Minibinder substitutions against a Desulfuribacillus DUF3785 protein

The target is a DUF3785 domain-containing protein from Desulfuribacillus.

Target sequence: MEQYTFSYDGKELVLHEGNCIEFYNDEEQPVEGLSLPQILQLLKEYPDVTFDLEYYNGACPSCLAGKEEKAKVFKFLAYNFSVYTLERQYVISSISKDKDATFSQMLKHGKVDNSYSVSVVVCPSCGDYSIEILECEV

Starting minibinder: SRRPVMYRATLDGEPAIAMVRRREGGVRMFFEFDSGSVESELVPPDELPRYLSPEKVREFLAR

Co-folded model of the target and the binder:
Amino acid sequence: MEQYTFSYDGKELVLHEGNCIEFYNDEEQPVEGLSLPQILQLLKEYPDVTFDLEYYNGACPSCLAGKEEKAKVFKFLAYNFSVYTLERQYVISSISKDKDATFSQMLKHGKVDNSYSVSVVVCPSCGDYSIEILECEV
Amino acid sequence: SRRPVMYRATLDGEPAIAMVRRREGGVRMFFEFDSGSVESELVPPDELPRYLSPEKVREFLAR
Repeated sequence: MEQYTFSYDGKELVLHEGNCIEFYNDEEQPVEGLSLPQILQLLKEYPDVTFDLEYYNGACPSCLAGKEEKAKVFKFLAYNFSVYTLERQYVISSISKDKDATFSQMLKHGKVDNSYSVSVVVCPSCGDYSIEILECEV
Repeated sequence: SRRPVMYRATLDGEPAIAMVRRREGGVRMFFEFDSGSVESELVPPDELPRYLSPEKVREFLAR
């Protein structure tokens, strides 16, 4: 079972299939051939993954941290990267170990035709997380 | 949620392709440089002109 582990504020957080509470693959332009285990493997293999604090308007749906305190914004850890596709089929990510060309080069040579963002958003309180895949506009 | 947008951008004088999207704390920018290196930054909206042309800043913030 693929998993990804990192530390935040002295706490170990583990991302695995069991605590992904939402996996949103762009409903209008879904990416084919990209799965949650593949995303976890990309995070594991890329040496420079760094989650940053981001604040959102809604509490973690699992643990509701900050809701009882009547917080207006809620703290999450986020990492974003790109995936590149050809006719909506996943080809490679911006952080893939075996990437040997830039997006611009691959686009020029017809190897890819589109870019999607992948957002990984983790609740620092309970460790549950979501994945959002969205087609980029040009 | 609003879709990310791809722009030609510059970071510290180095040209890149950027994926840009709105966040509560600013604008998330993910850069892939012509060199092949990548970088992700959360950028305050008033700092966008450092990375994008005035036309693209105006277009993005109007979304």

Every structure and binding effect here is a model's prediction, not an experimental finding.

Mutant 1. We begin with P4S, which is predicted to weaken binding relative to the starting design, our first reference. In a binder loop, P4 rests against target S117, L134 and C136 and forms a backbone hydrogen bond with target E137. The mutant cannot be placed reliably. Serine probably gives up both the nonpolar surface and the rigidity of proline.

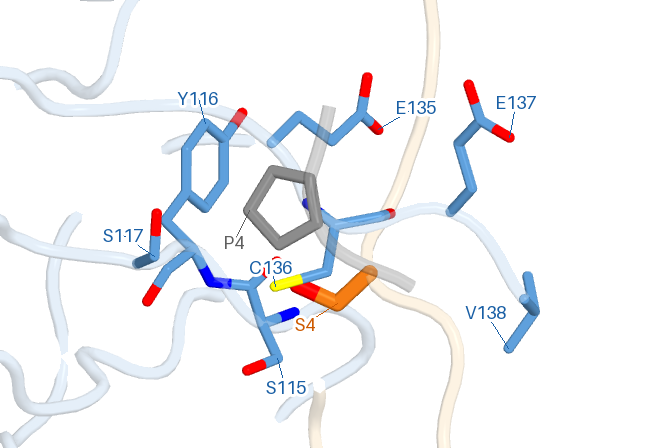
P4S overlaid on the reference pose near target S117, C136 and E137, with the old side chain gray, the new one orange and target residues blue. Here and below, any dashes link polar atoms that lie close in one sampled model; the description keeps to bonds found in a majority of the models.

Mutant 2. With R2F and L42V together, the modelled interaction gets much weaker. Binder R2, in a loop, only grazes target L134, and binder L42, on the fourth strand, just brushes target L53 and E54. The mutant's position is uncertain. Such light contacts do not explain the drop, and we cannot assign it to either substitution.

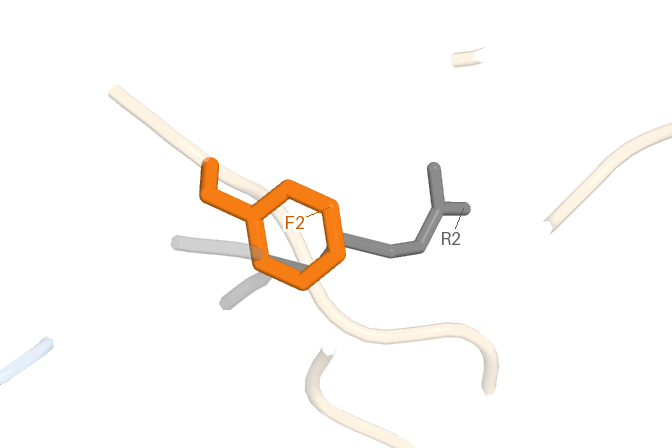
R2F in close-up, with no target residue near enough to draw.

Mutant 3. R63N scores far below the reference. The binder's last residue forms a salt bridge with target E137, and with asparagine there the model finds no dependable arrangement. A short, neutral amide cannot replace that charge pairing, which may account for the loss.

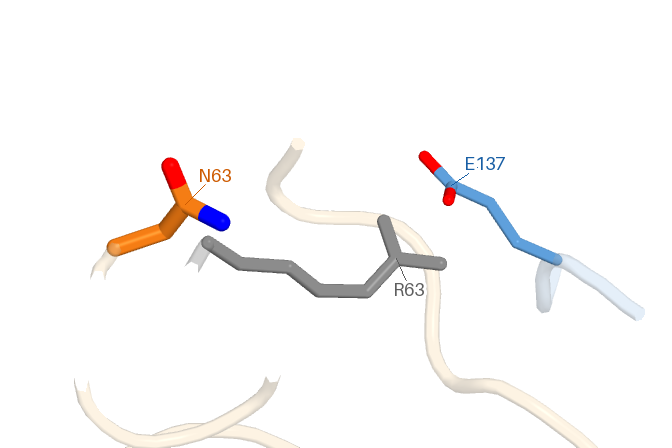
R63N overlaid on the reference pose beside target E137.

Mutant 4. G36W is much less likely to bind, by the model. This glycine, on the binder's fourth strand, makes only glancing contact with target K99 and T102. We have no trustworthy pose for the mutant, but tryptophan may be too bulky here, or the backbone may need glycine's freedom.

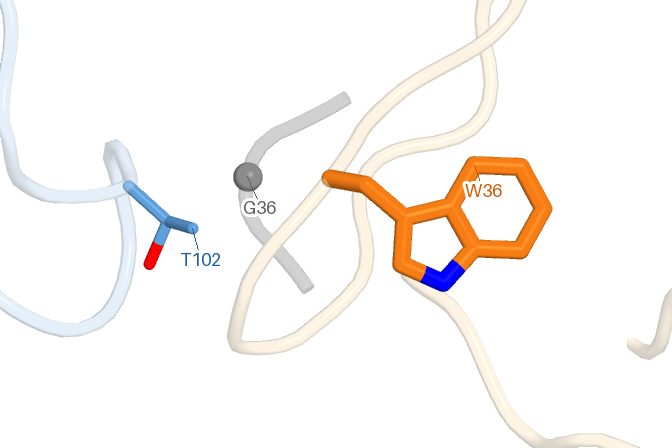
G36W with target T102.

Mutant 5. Next come V5I and E32Q, a pair predicted to weaken binding sharply. V5, on the binder's first strand, lies against target E137. E32, on its third strand, forms a salt bridge with target K99, touches target T102, and hydrogen-bonds to target Y84 and the backbone of F103. The mutant complex is poorly defined. Losing the charge is a plausible cause, though this pair cannot separate it from the added bulk of isoleucine.

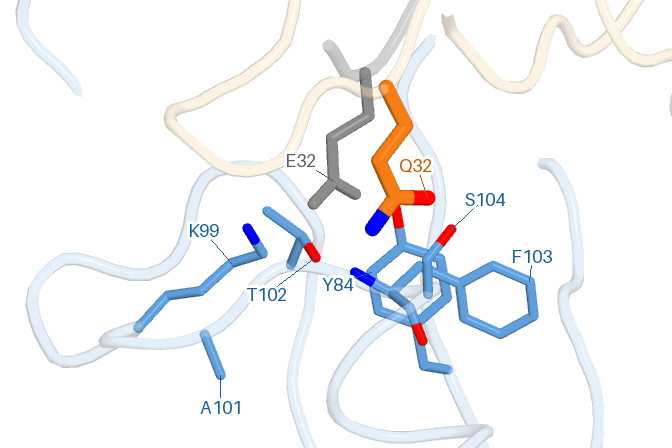
E32Q overlaid on the reference pose among target Y84, K99, T102 and F103.

Mutant 6. For E32R, the modelled interaction gets far weaker. Again the binder has no reliable placement. Arginine would put a positive charge beside target K99, and it cannot accept hydrogen bonds as glutamate does, so this site appears to prefer an acid.

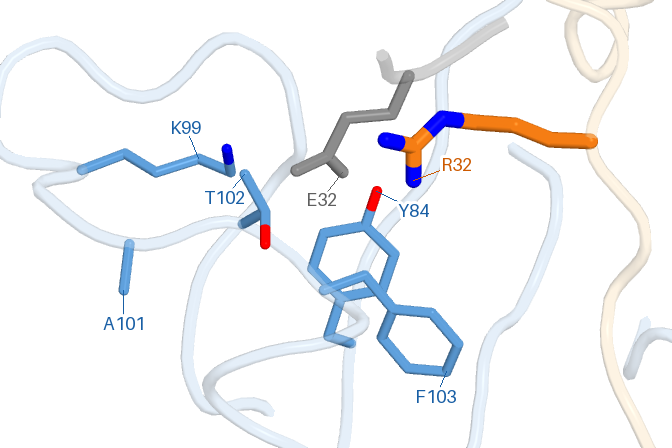
E32R overlaid on the reference pose near target Y84, K99 and F103.

Mutant 7. S1F combined with F30H scores far below the reference. Binder S1 has no persistent contact with the target, while F30, on the third strand, sits against target N80, F81 and S94. The model cannot settle on a pose. Histidine may be too polar for that patch, but the new phenylalanine at the binder's tip could also be responsible.

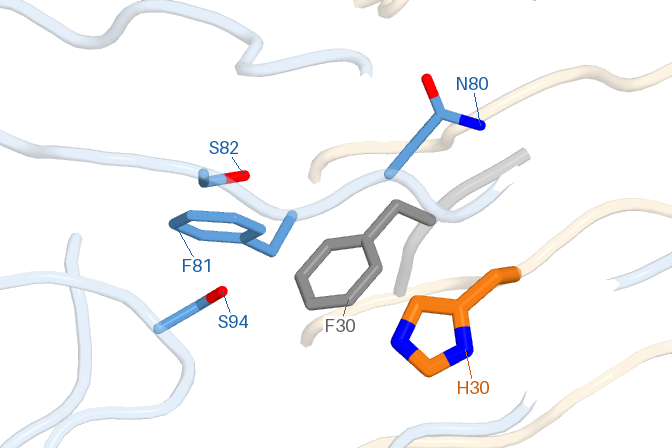
F30H with target N80, F81, S82 and S94.

Mutant 8. G25S is predicted to strengthen binding greatly. In the loop between the binder's second and third strands, glycine only skims target Y55, whereas serine hydrogen-bonds to its backbone. Neighbouring binder E24 also gains a hydrogen bond to the backbone of target N57. Elsewhere, binder V5 loses contact with target E137, M6 loses its backbone bond to that residue, and R21 loses its bond to target S119. A better-anchored loop seems to outweigh these losses. This mutant becomes the reference.

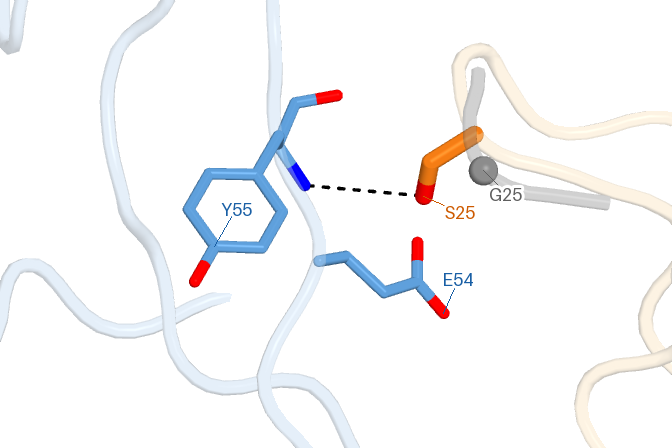
G25S beside target E54 and Y55.

Mutant 9. R28Y is less likely to bind than the new reference, by the model. On the binder's third strand, arginine forms salt bridges with target D52 and E54 and leans on target N80. Tyrosine keeps the N80 contact and adds a hydrogen bond to its backbone, but the salt bridges go, as does binder M19's contact with target C136. The acidic patch apparently favors a positive partner.

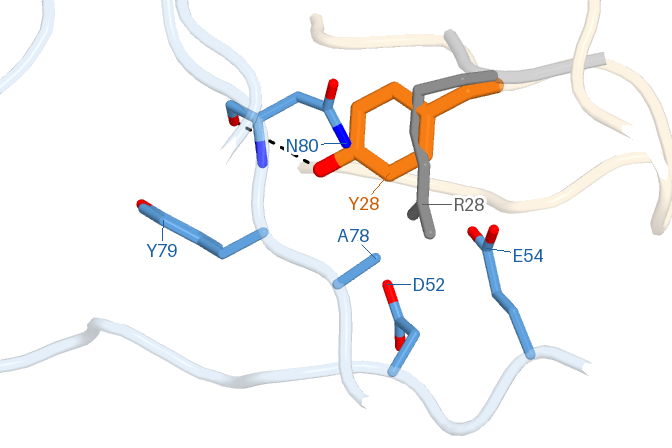
R28Y with target D52, E54 and N80.

Mutant 10. Now we take E32Q alone, and the modelled interaction gets much weaker. No dependable pose emerges to compare with glutamate's bonds to target Y84, K99 and F103. Glutamine has nearly the same shape and can still hydrogen-bond, so the missing negative charge is the likely cause, in keeping with E32R.

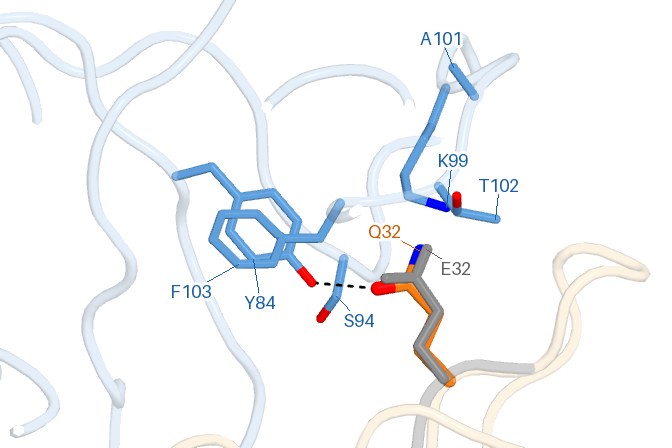
E32Q among target Y84, K99, T102 and F103.

Mutant 11. R21L scores about level with the reference. On the binder's second strand, arginine hydrogen-bonds to target S117 and forms a salt bridge with target E132. Leucine makes only faint contact with target N80, S117 and S119. Meanwhile, binder R2 settles against target L134 and binder F30 leaves target S94. This salt bridge seems dispensable, but we keep the existing reference.

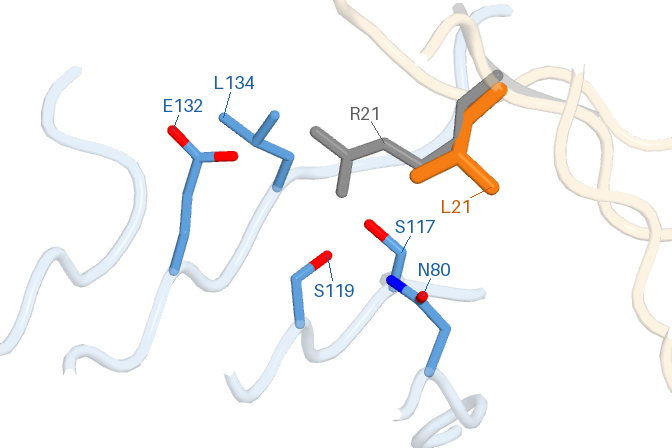
R21L near target N80, S117, S119 and E132.

Mutant 12. E24A is predicted to weaken binding substantially. In the binder loop, glutamate lies along target Y56 and hydrogen-bonds to target N57, including its backbone. Alanine merely grazes target Y55. Binder V5 and M6 recover their contacts with target E137, while P4 loses touch with target E135. A methyl group is probably too short to hold this loop against the target.

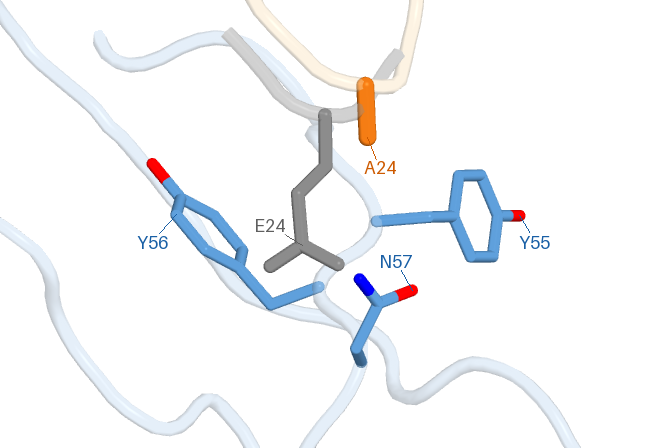
E24A beside target Y55, Y56 and N57.

Mutant 13. With R3K, the design is far less likely to bind, by the model. Near the binder's N terminus, arginine forms salt bridges with target D26 and E28, hydrogen-bonds to the backbone of target E135 and rests on target E137. Lysine retains only the E28 and E137 contacts. Binder V5 and M6 return to target E137, and M19 leaves target C136. The charge is unchanged, so arginine's broad guanidinium group probably matters because it can engage several partners at once.

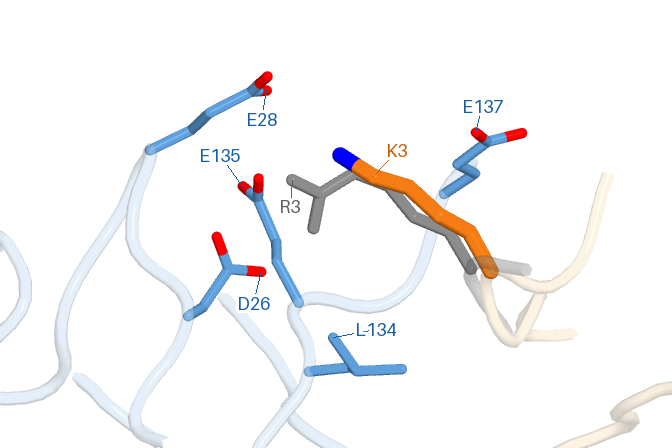
R3K with target D26, E28, E135 and E137.

Mutant 14. When M19R and G26K are made together, the modelled interaction gets much weaker. M19, on the binder's second strand, nestles against target S117 and C136. Arginine touches target S82 and C136 and hydrogen-bonds to target S115. Binder position 26 makes no lasting target contact with either side chain. The binder's N-terminal contacts also shift: R3 trades its backbone bond to target E135 for a salt bridge, R2 and V5 gain contacts, and P4 and M6 leave target S117 and S115, respectively. Enclosing a charge at 19 may be costly, but replacing the glycine could equally strain the nearby turn.

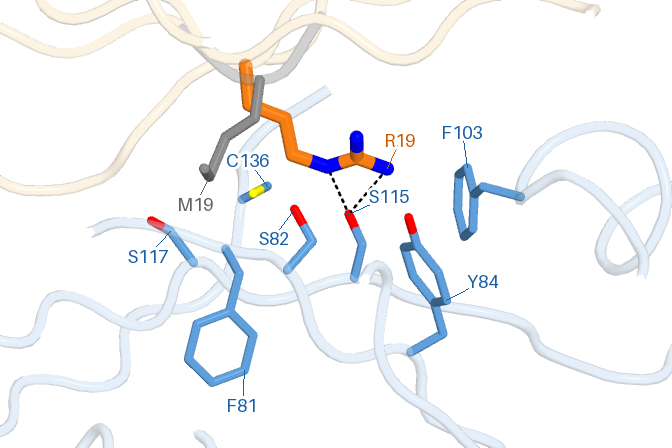
M19R among target S82, F103, S115, S117 and C136.

Mutant 15. R21M scores above the reference. Methionine gives up arginine's hydrogen bond to target S117 and salt bridge with target E132, and instead fits against target N80 and S117. Binder M19 gains contact with target S115 and Y116, while M6 leaves S115. Since leucine made no real difference, removing the charge is evidently not enough; methionine's longer, flexible chain probably fits this surface better. We carry R21M forward in the reference.

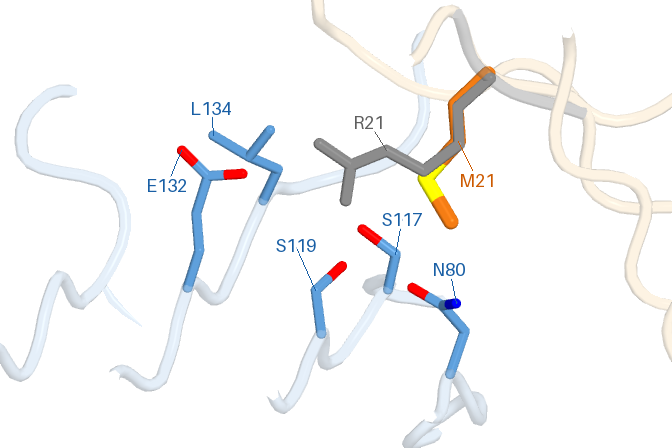
R21M with target N80, S117, S119 and E132.

Mutant 16. E24M leaves predicted binding essentially unchanged. Glutamate's hydrogen bonds to target N57 disappear, but methionine spreads across target Y55, Y56, N57 and V73. Binder M6 and M19 gain contact with target S115 and S82, respectively, and G36 gains a backbone hydrogen bond to target K99. Binder S25 and L42 lose close contact with target Y55 and E54. Taken with the alanine result, this suggests that position 24 needs to reach the target but need not be charged. The reference stays as it is.

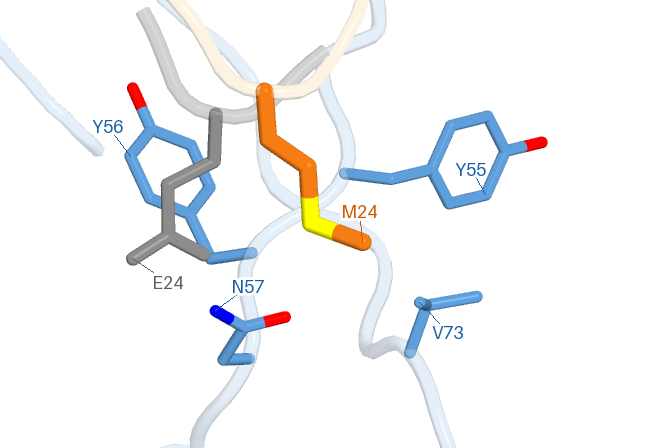
E24M beside target Y55, Y56, N57 and V73.

Mutant 17. E24D together with F30L is predicted to strengthen binding. Aspartate lies against target Y56 and N57 and keeps the hydrogen bond to the N57 backbone, though not the one to its side chain. Leucine preserves phenylalanine's contacts with target N80 and F81 but does not reach S94. Binder G36 gains a backbone bond to target K99, while R23 and E32 lose hydrogen bonds to target Y56 and Y84, respectively. These contacts do not clearly explain the gain, and neither substitution can be credited alone. Both are carried forward.

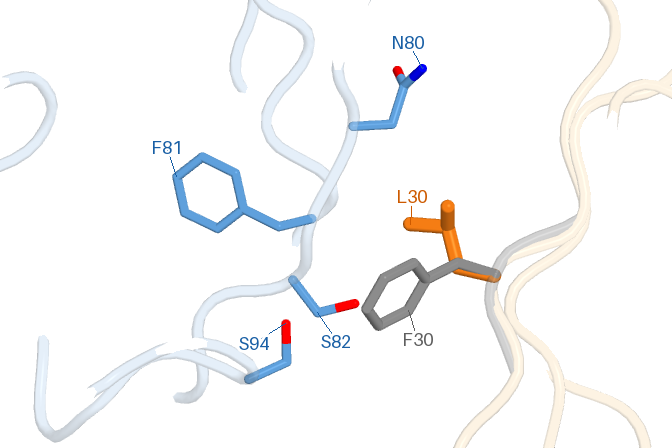
F30L with target N80, F81, S82 and S94.

That mutant is the best design overall. It carries R21M, E24D, G25S and F30L, scores far above the starting design, and has a confidently modelled interface.

Final minibinder: SRRPVMYRATLDGEPAIAMVMRRDSGVRMLFEFDSGSVESELVPPDELPRYLSPEKVREFLAR

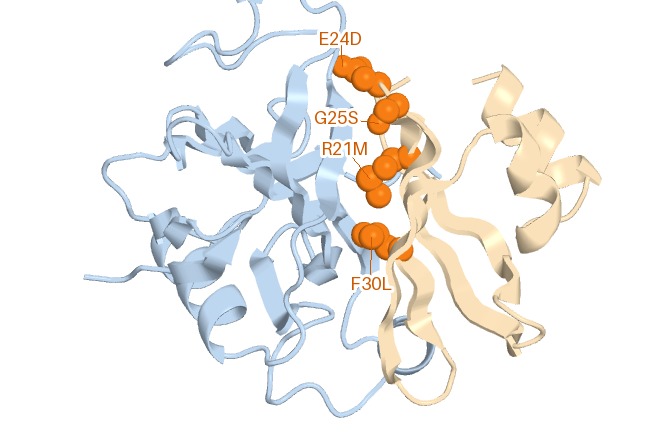
The whole final complex, with the target pale blue, the binder pale orange and side chains that differ from the start as orange spheres.

So what does this target want from a binder? The predictions favor specific charge pairs: arginine at binder position 3 for target D26 and E28, at 28 for target D52 and E54, and at 63 for target E137, with glutamate at 32 facing target K99. Binder R23 also pairs with target E54, although no mutant tests it.

They also favor a loop held against target Y55 to N57, with serine at binder position 25 and a side chain at 24 that reaches target Y56 and N57. Aspartate serves in the best design, and glutamate and methionine perform alike. Across the target's strands, the favored side chains are nonpolar: proline at binder position 4 against target L134 and C136, and methionine at 21 against target S117. The best design also has methionines at 6 and 19 beside target C136 and leucine at 30 on target N80 and F81, though none of these is tested alone.

The predictions argue against neutralizing or reversing binder E32, exchanging R3 for lysine, or making R28Y or R63N. They also disfavor serine at binder position 4, alanine at 24 and tryptophan at 36. Not every salt bridge needs saving, however: at binder position 21, a well-fitting methionine is predicted to do better.